# Antibody Fv variants against an ArsR family transcriptional regulator

Target, an ArsR family transcriptional regulator from Euryarchaeota (residues unprefixed): MYFAIPDSAKDVLEALVEKDGISSRSIAEKINMPDRTVRYALKILKSRDLVIMKIILGDTRKRIYTVNREVLENDRKLYKSRL

Starting Fv (heavy chain H: and light chain L:, each numbered sequentially): VH: DVQLQESGPSLVKPSQTLSLTCSVTGDPVRFRRYSWIRKFPGNRLEYMGFVDFFGVSYYNPSLKSRISITRDTSKNQYYLDLNSVTTEDTATYYCANQSFAYWGQGTLVTVSA VL: DIVLTQSPATLSVTPGNSVSLSCRASQSVILELHWYQQKSHESPRLLIKYASVRESGIPSRFSGSGSGTDFTLSINSVETEDFGMYFCQQGMTSPKTFGGGTKLEIK

In silico complex, binder last:
């Protein structure tokens, strides 16, 4: 199984597909997941290049996360080719 | 509110294909993950597989040669086909959403000659 | 596959008493452990997600704890409506797996 990430990472990814460009706290609230579990899931997603962290400059530095849709689509193609 | 409902035959003969439909209402999102789970006599639960938000299906390796999970997002329906069934496939079959917060009512499928 | 071992297999309790149900994983699932209740003739009902987070609408007498390999579902002051099957489930690795269940019954 080539797309092997934990359920928490799948849930975070799907939350970001639904609402892109939000903070880890917003993800945690949206899917009722503990903050530390969300941060762990985001670490996994970043290590697989499925999610990109961006820093929004303004009154405070704010970290938001967006889906890397090109990588996600490529992973889908690779999985389908091995079926 | 999200509602899931399984439908299909309650009796299937050995060697045939078991085919079930999960109809989803109240969920406007087309890219969610939906799963199939079955409960055997004796209260053993087995996770069968899921279809992801891109329409790619993933299967329990124990079933991979016999199982197909597909979807029709225009109808909000998710399908389970299990080939070459035996009496050991007699179970109550459920569909569930990505968080497992919503389950269908379940449908008992008996495999009998 | 990750094997989840639930104990005890059957737990007899007088309503009003408190109980603890155990789920032990064959390898670490971190916090990817969830608890379900299933009463006779009903679908499974999600109680606790991510080891300790109560699902919306679940009474506060239910709580979950643990991480890694050892997890506990606690029910304070069991009520008659609580009798039934309880399952744990892991989402850390594919395929997802369920424990064998604990039957909670009236003593």
């Amino acid at each position: 199984m080539y797309f092997a990430i934990p359920d928490s990472a799948k849930d975070v990814l799907e939350a970001l597909v639904e609402k892109d460009g939000i903070s880890s706290r917003s993800i945690a609230e949206k899917i009722n997941m503990p903050d530390r579990t969300v941060r762990y899931a985001l670490k996994i997603l970043k290590s697989r290049d499925l999610v990109i962290m961006k820093i929004i400059l303004g009154d405070t530095r704010k970290r938001i996360y967006t889906v890397n849709r090109e990588v996600l689509e490529n992973d889908r193609k690779l999985y389908k080719s091995r079926l | 509110d999200v509602q899931l409902q399984e439908s299909g035959p309650s009796l299937v003969k050995p060697s045939q294909t078991l085919s079930l439909t999960c109809s989803v209402t109240g969920d406007p999102v087309r890219f969610r993950r939906y799963s199939w789970i079955r409960k055997f006599p004796g209260n053993r639960l087995e996770y069968m597989g899921f279809v992801d938000f891109f329409g790619v299906s993933y299967y329990n390796p124990s079933l991979k040669s016999r199982i197909s999970i597909t979807r029709d997002t225009s109808k909000n329906q998710y399908y389970l086909d299990l080939n070459s069934v035996t009496t050991e496939d007699t179970a109550t079959y459920y569909c569930a959403n990505q968080s497992f917060a919503y389950w269908g009512q379940g449908t008992l499928v008996t495999v009998s000659a | 596959d990750i094997v989840l071992t639930q104990s005890p297999a059957t737990l007899s309790v007088t309503p009003g008493n408190s109980v603890s149900l155990s789920c032990r994983a064959s390898q670490s699932v971190i916090l990817e452990l969830h608890w379900y209740q299933q009463k006779s003739h009903e679908s499974p009902r999600l109680l606790i997600k991510y080891a300790s987070v109560r699902e919306s609408g679940i009474p506060s007498r239910f709580s979950g704890s643990g991480s890694g390999t050892d997890f506990t579902l606690s029910i304070n002051s069991v009520e008659t409506e609580d009798f039934g099957m309880y399952f744990c489930q892991q989402g850390m690795t594919s395929p997802k797996t369920f424990g064998g269940g604990t039957k909670l019954e009236i003593k």

Every structure and outcome described here is computed, and none rests on a binding measurement.

Variant 1. Histidine goes in place of H:Phe53, which lies against Glu14, Val17 and Leu72, and glutamate in place of L:Tyr50, which contacts Ser8 and Met33 and hydrogen-bonds to Asp11. In the model, these changes render the binder far less sticky than the starting design, which remains the running best. No reliable pose emerges. Histidine may suit the hydrophobic patch poorly, and glutamate may repel Asp11.

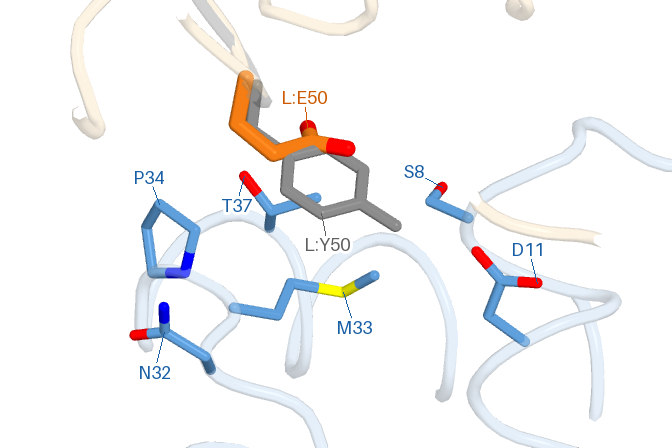
Glutamate in place of L:Tyr50 near Ser8, Asp11 and Met33, with the old side chain gray, the new one orange and target residues blue. These views use one predicted model apiece and draw its polar contacts as dashes; the description keeps to bonds found in a majority of the models.

Variant 2. This variant has aspartate in place of H:Ser57 and tyrosine in place of L:Gly91, residues whose backbones hydrogen-bond to Tyr79 and Asp7, respectively. Bearing both, the binder is predicted to bind far less strongly, and the pair is dropped. Its placement is uncertain. A ring may not fit where glycine approaches the target so closely, though the aspartate could also be responsible.

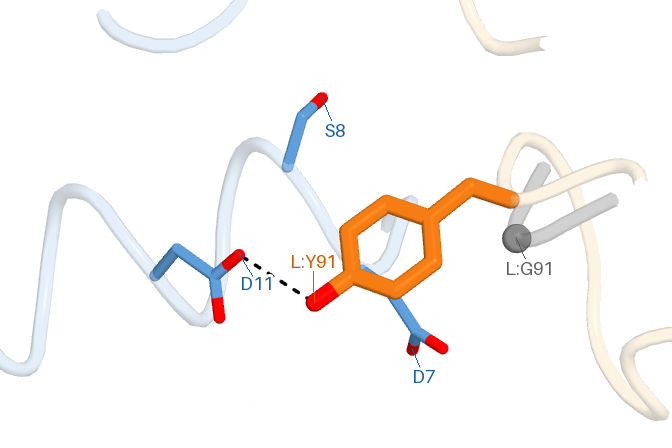
Tyrosine in place of L:Gly91, with Asp7, Ser8 and Asp11.

Variant 3. Tyrosine goes in place of H:Phe31, which touches Val17, and leucine in place of H:Phe54, which rests on Leu72 and Arg76 and bonds to the latter through its backbone. The binder is expected to bind about as tightly, and neither change is kept. H:Tyr31 finds no stable partner and H:Leu54 retains only packing against Arg76, suggesting that the lost contacts contribute little.

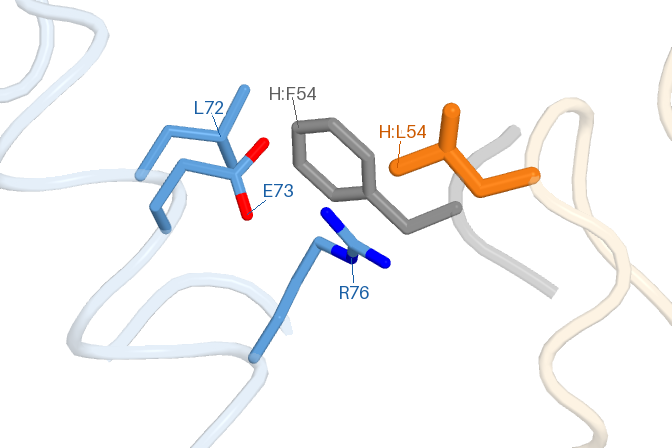
Leucine in place of H:Phe54, with Leu72, Glu73 and Arg76.

Variant 4. Leucine in place of H:Phe54 is now paired with asparagine in place of H:Arg32, which forms a salt bridge with Glu18. If these are introduced, predicted binding stays about the same, so the running best stands. H:Asn32 makes no lasting contact, and H:Leu54 again meets only Arg76. The Glu18 bridge appears dispensable, perhaps because water competes for it.

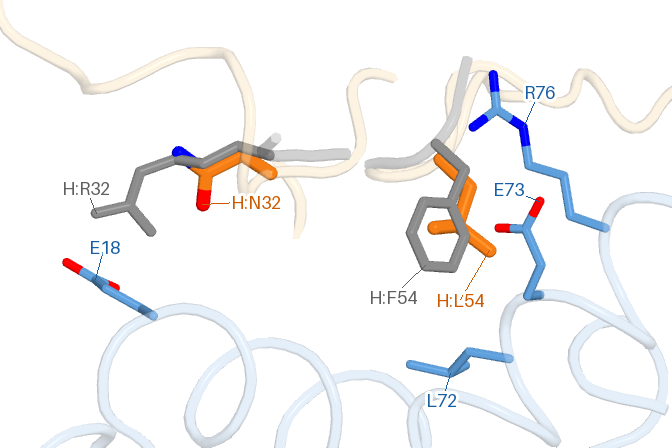
Leucine in place of H:Phe54 and asparagine in place of H:Arg32, with Glu18, Leu72 and Arg76.

Variant 5. Tyrosine in place of H:Phe31, beside Val17, accompanies asparagine in place of H:Val56, which packs against Arg76, Tyr79 and Lys80. The pair renders the modelled binder less sticky and is discarded. H:Tyr31 is again unengaged, H:Asn56 reaches only Lys80, and H:Arg33 stops packing against Glu14. Since variant 3 tolerates the tyrosine, suspicion falls on the polar asparagine, a poor match for the aromatic and aliphatic surfaces here.

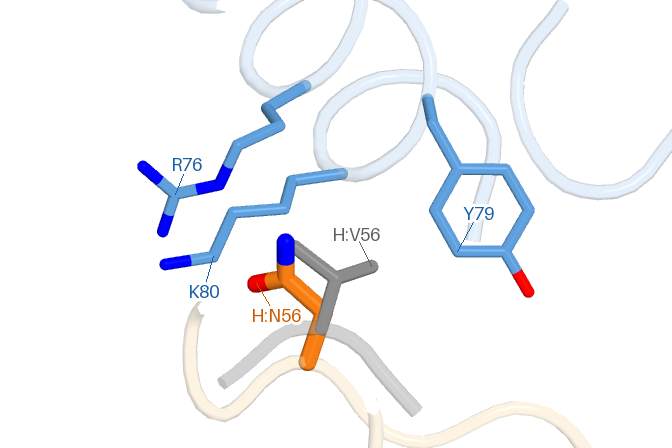
Asparagine in place of H:Val56, with Arg76, Tyr79 and Lys80.

Variant 6. Tyrosine goes in place of H:Arg33, which packs against Lys10 and Glu14 and forms salt bridges with Asp11 and Glu14, and leucine in place of H:Phe53, by Glu14, Val17 and Leu72. So changed, the binder has essentially unchanged predicted strength and is not adopted. H:Tyr33 lies against Lys10 and bonds to Glu14 through its backbone, while H:Leu53 only grazes the target. L:Met92 leaves Pro6, but H:Gln98 gains packing against Lys10, L:His34 bonds to Asp7 and L:Lys49 to the Ile31 backbone, possibly offsetting the losses.

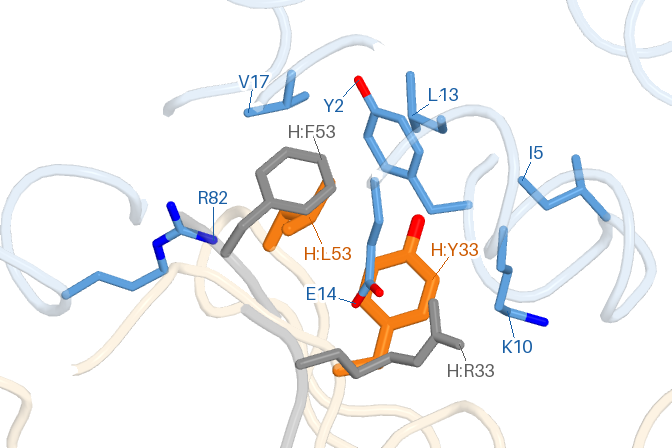
Tyrosine in place of H:Arg33 and leucine in place of H:Phe53, with Lys10, Leu13, Glu14 and Val17.

Variant 7. Leucine in place of H:Phe53 returns, with lysine in place of H:Arg33, the partner of Asp11 and Glu14. The binder is expected to bind less tightly, and the pair is set aside. The complex cannot be placed with confidence. Only H:33 differs from variant 6, so lysine serves worse than tyrosine here despite its charge, perhaps because it lacks the flat surface that arginine and tyrosine share.

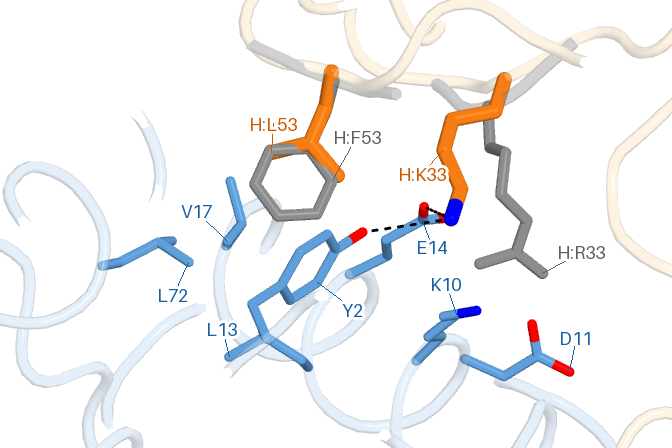
Lysine in place of H:Arg33 and leucine in place of H:Phe53, with Lys10, Asp11, Glu14 and Val17.

Variant 8. The sole change is threonine in place of L:Glu32, which packs against Pro6 and Ser8 and hydrogen-bonds to the side chain and backbone of Ser8. If it is introduced, computed binding weakens sharply, so glutamate stays. No dependable pose is found. Threonine is plausibly too short to reach Ser8.

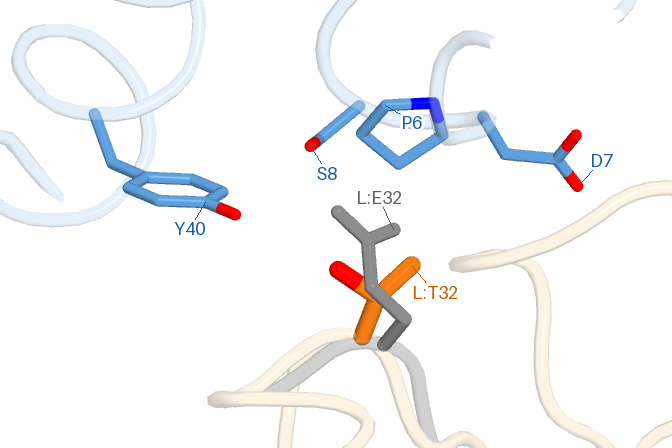
Threonine in place of L:Glu32, with Pro6, Asp7, Ser8 and Tyr40.

Variant 9. Aspartate in place of L:Glu32 keeps the charge facing Pro6 and Ser8 but removes a methylene. This renders the binder far less sticky in the prediction, and it is rejected. The pose is again unresolved. Negative charge alone is evidently insufficient, and reach probably matters more.

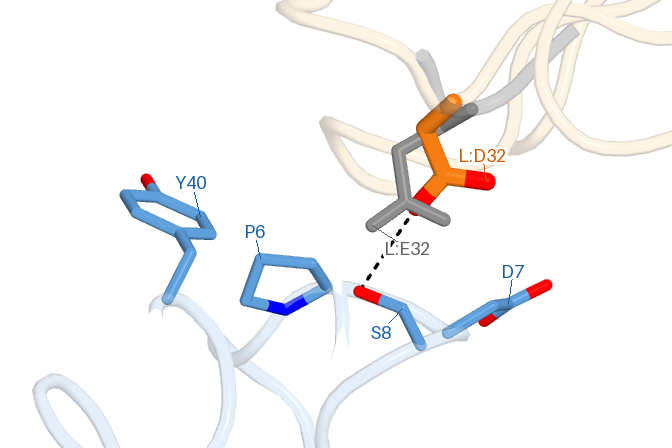
Aspartate in place of L:Glu32, with Pro6, Asp7, Ser8 and Tyr40.

Variant 10. Isoleucine goes in place of H:Val56, against Arg76, Tyr79 and Lys80, and serine in place of L:Gly91, the backbone partner of Asp7. Bearing these, the binder is predicted to bind with similar strength, leaving the running best unchanged. H:Ile56 contacts Arg76 and Tyr79 but not Lys80. L:Ser91 preserves the backbone bond and also packs against Asp7, so a small side chain seems to fit.

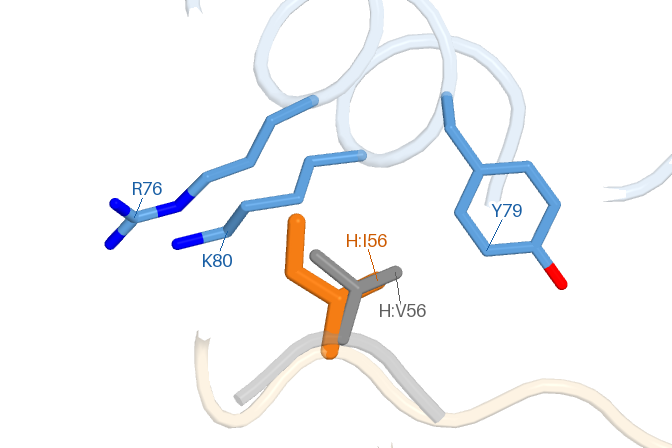
Isoleucine in place of H:Val56, with Arg76, Tyr79 and Lys80.

Variant 11. Glutamate goes in place of H:Gln98, a CDR-H3 residue that just brushes Asp11 and Glu14. With it, the binder is expected to bind less tightly, so glutamine is retained. H:Glu98 only skims Asp11, and H:Val56 loses Arg76. As the side chain hardly changes in size, repulsion from the target's acidic helix face is the likely cause.

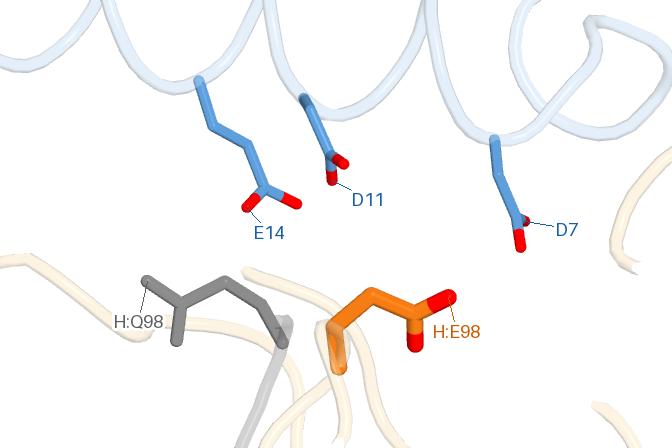
Glutamate in place of H:Gln98, with Asp7, Asp11 and Glu14.

Variant 12. Phenylalanine in place of L:Tyr50, which touches Ser8 and Met33 and bonds to Asp11, joins glutamine in place of L:Gly91, backbone-bonded to Asp7. If both are introduced, modelled binding weakens, and neither is kept. L:Phe50 packs against Met33, Pro34 and Thr37 but has no hydroxyl for Asp11. L:Gln91 touches Asp7 without the backbone bond. Either missing hydrogen bond could account for the decline.

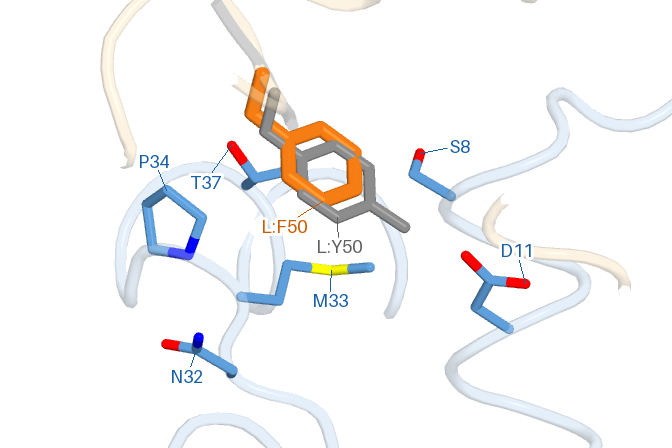
Phenylalanine in place of L:Tyr50, with Asp11, Met33, Pro34 and Thr37.

Variant 13. Glutamate goes in place of both H:Phe31, on Val17, and L:Tyr50, by Ser8, Asp11 and Met33. These changes render the binder far less sticky by computation and are abandoned. No convincing pose results. The parallel with variant 1 implicates a carboxylate beside Asp11, although neither variant tests L:Glu50 alone.

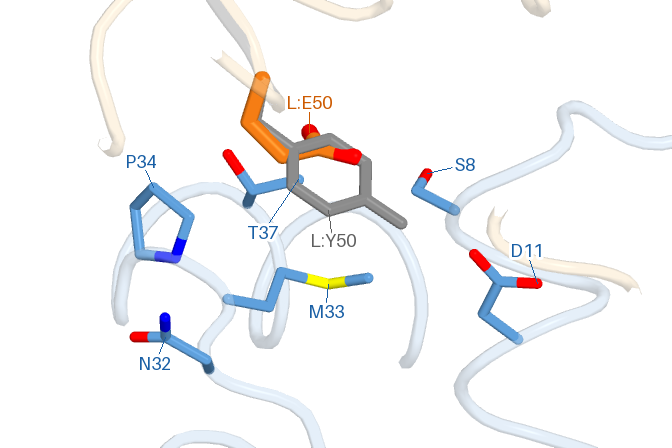
Glutamate in place of L:Tyr50, overlaid on the earlier design's pose, with Ser8, Asp11 and Met33.

Variant 14. Leucine goes in place of H:Phe31, on Val17, and isoleucine in place of H:Val56, against Arg76, Tyr79 and Lys80. Bearing both, the binder is predicted to bind more strongly and becomes the running best. H:Leu31 has no persistent contact, while H:Ile56 keeps all of valine's partners. L:Lys49 gains a bond to the Asn32 backbone, and L:Tyr50 reaches Thr37. The Fv may settle better overall, but the contacts do not show which change is responsible, and variant 10 carries the same isoleucine without gain.

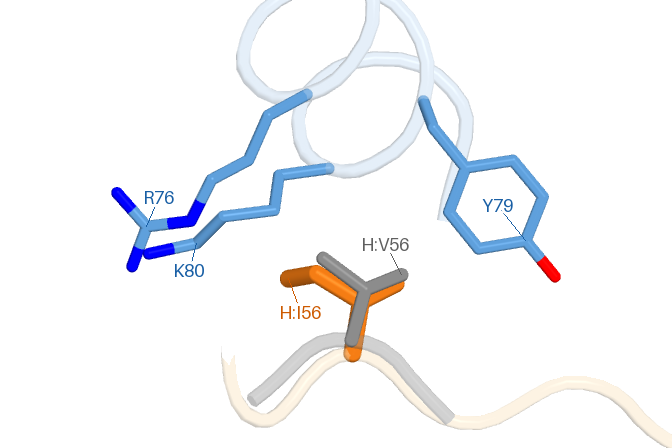
Isoleucine in place of H:Val56, with Arg76, Tyr79 and Lys80.

Variant 15. Aspartate goes in place of L:Ser94, a CDR-L3 residue hydrogen-bonded to the Phe3 backbone. With it, the binder is expected to bind more tightly, and the change is carried forward. L:Asp94 forms a salt bridge with Lys10, which apparently outweighs its closeness to the like-charged Asp7. Elsewhere, H:Leu31 meets Glu18 and L:Tyr50 meets Pro34, while H:Tyr58 loses Tyr2 and Tyr79.

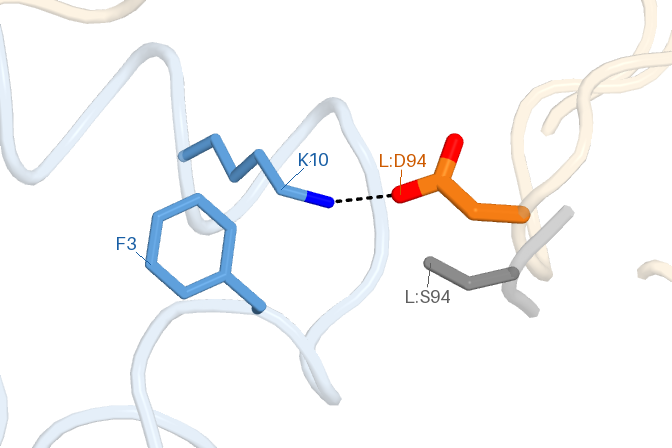
Aspartate in place of L:Ser94, with Phe3 and Lys10.

Variant 16. Asparagine goes in place of H:Asp52, which lies against Tyr2 and Phe3, and tyrosine in place of H:Phe54, on Leu72 and Arg76. If these are introduced, predicted binding improves, and both enter the running best. Each keeps its packing partners, and H:Tyr54 adds a hydrogen bond to Asp75, although H:Arg33 no longer packs against Glu14, nor H:Ile56 against Arg76. The gain may come from the new bond, from removing a charge beside aromatic rings, or from both.

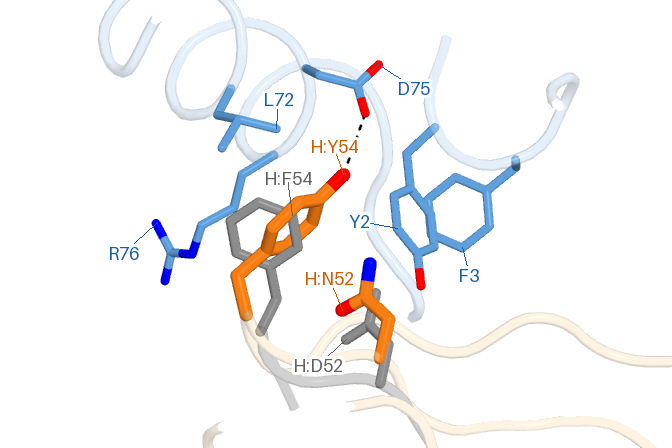
Tyrosine in place of H:Phe54 and asparagine in place of H:Asp52, with Tyr2, Phe3, Leu72, Asp75 and Arg76.

Variant 17. Tyrosine goes in place of H:Arg32, which touches Glu14 and pairs with Glu18, and lysine in place of H:Arg33, which now bridges Asp7, Asp11 and Glu14 and packs against Lys10. The changes render the modelled binder far less sticky and are not kept. H:Tyr32 contacts Glu14 and bonds to Glu18, but H:Lys33 pairs only with Asp11. The pose shifts: H:Tyr54 gains Val17, H:Phe50 loses Lys10, and H:Asn52 and H:Phe53 lose Tyr2. Variants 4 and 7 make lysine the likelier cause, as its amine cannot span the acids as a guanidinium does.

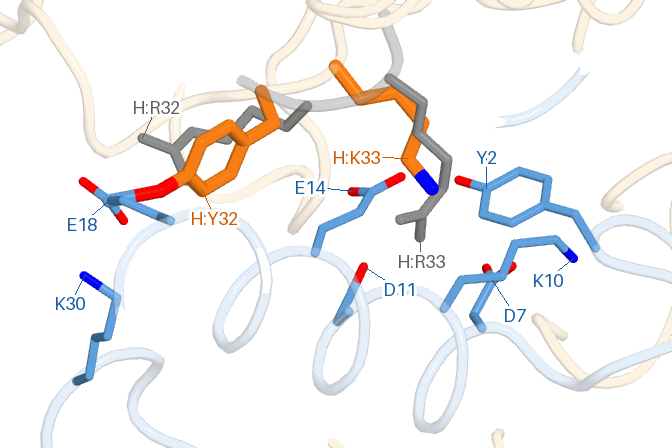
Lysine in place of H:Arg33 and tyrosine in place of H:Arg32, with Asp7, Asp11, Glu14 and Glu18.

Variant 18. Alanine goes in place of H:Ser57, now only lightly touching Phe3 and Tyr79, and histidine in place of L:Glu32, the partner of Pro6 and Ser8. Bearing these, the binder has about the same predicted strength, and the running best is retained. H:Ala57 merely brushes Phe3. L:His32 packs against Pro6, Ser8 and Tyr40 and keeps a hydrogen bond to Ser8, suggesting that this position needs reach and a polar tip more than charge.

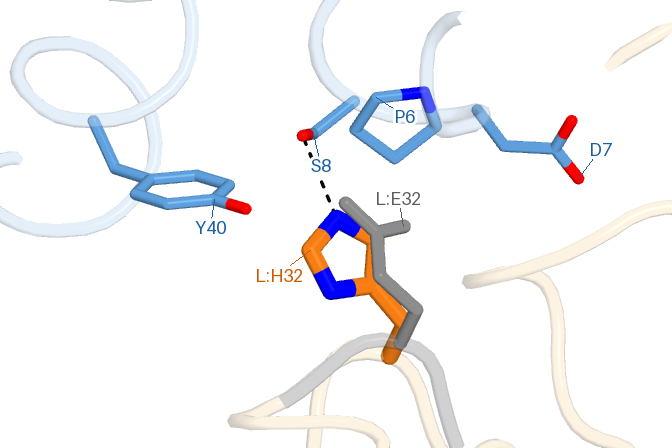
Histidine in place of L:Glu32, with Pro6, Ser8 and Tyr40.

The best design overall is variant 16, which carries H:Leu31, H:Asn52, H:Tyr54, H:Ile56 and L:Asp94. Its interface is modelled with confidence, and it is predicted to bind far better than the starting design.

Final Fv: VH: DVQLQESGPSLVKPSQTLSLTCSVTGDPVRLRRYSWIRKFPGNRLEYMGFVNFYGISYYNPSLKSRISITRDTSKNQYYLDLNSVTTEDTATYYCANQSFAYWGQGTLVTVSA VL: DIVLTQSPATLSVTPGNSVSLSCRASQSVILELHWYQQKSHESPRLLIKYASVRESGIPSRFSGSGSGTDFTLSINSVETEDFGMYFCQQGMTDPKTFGGGTKLEIK

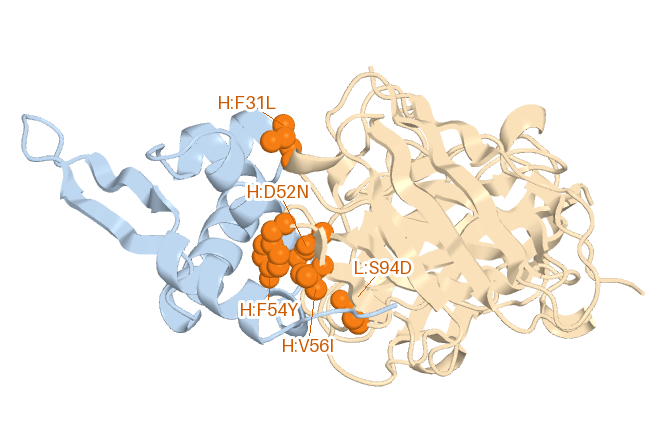
The whole final complex, with the target pale blue, the binder pale orange and side chains that differ from the start as orange spheres.

The predictions favor a binder that complements the helix face running from Asp7 to Glu14. Arginine at H:33 spans its acids, though tyrosine is tolerated in one setting. L:Lys96 pairs with Asp7, and aspartate at L:94 answers Lys10. L:32 needs a polar side chain long enough to reach Ser8, such as glutamate or histidine. A small residue at L:91 preserves the backbone bond to Asp7, and tyrosine at L:50 both bonds to Asp11 and covers Met33, Pro34 and Thr37.

In CDR-H2, the favored residues are uncharged and mostly hydrophobic: asparagine at H:52 against Tyr2 and Phe3, phenylalanine at H:53 against Leu13, Val17 and Leu72, tyrosine at H:54 reaching Asp75, and isoleucine at H:56 against Tyr79 and Lys80. H:31 and H:32 appear more forgiving.

The clearest things to avoid, each tested alone, are threonine or aspartate at L:32 and glutamate at H:98. On evidence from paired changes, the predictions also disfavor lysine at H:33, glutamate at L:50, bulk at L:91 and asparagine at H:56.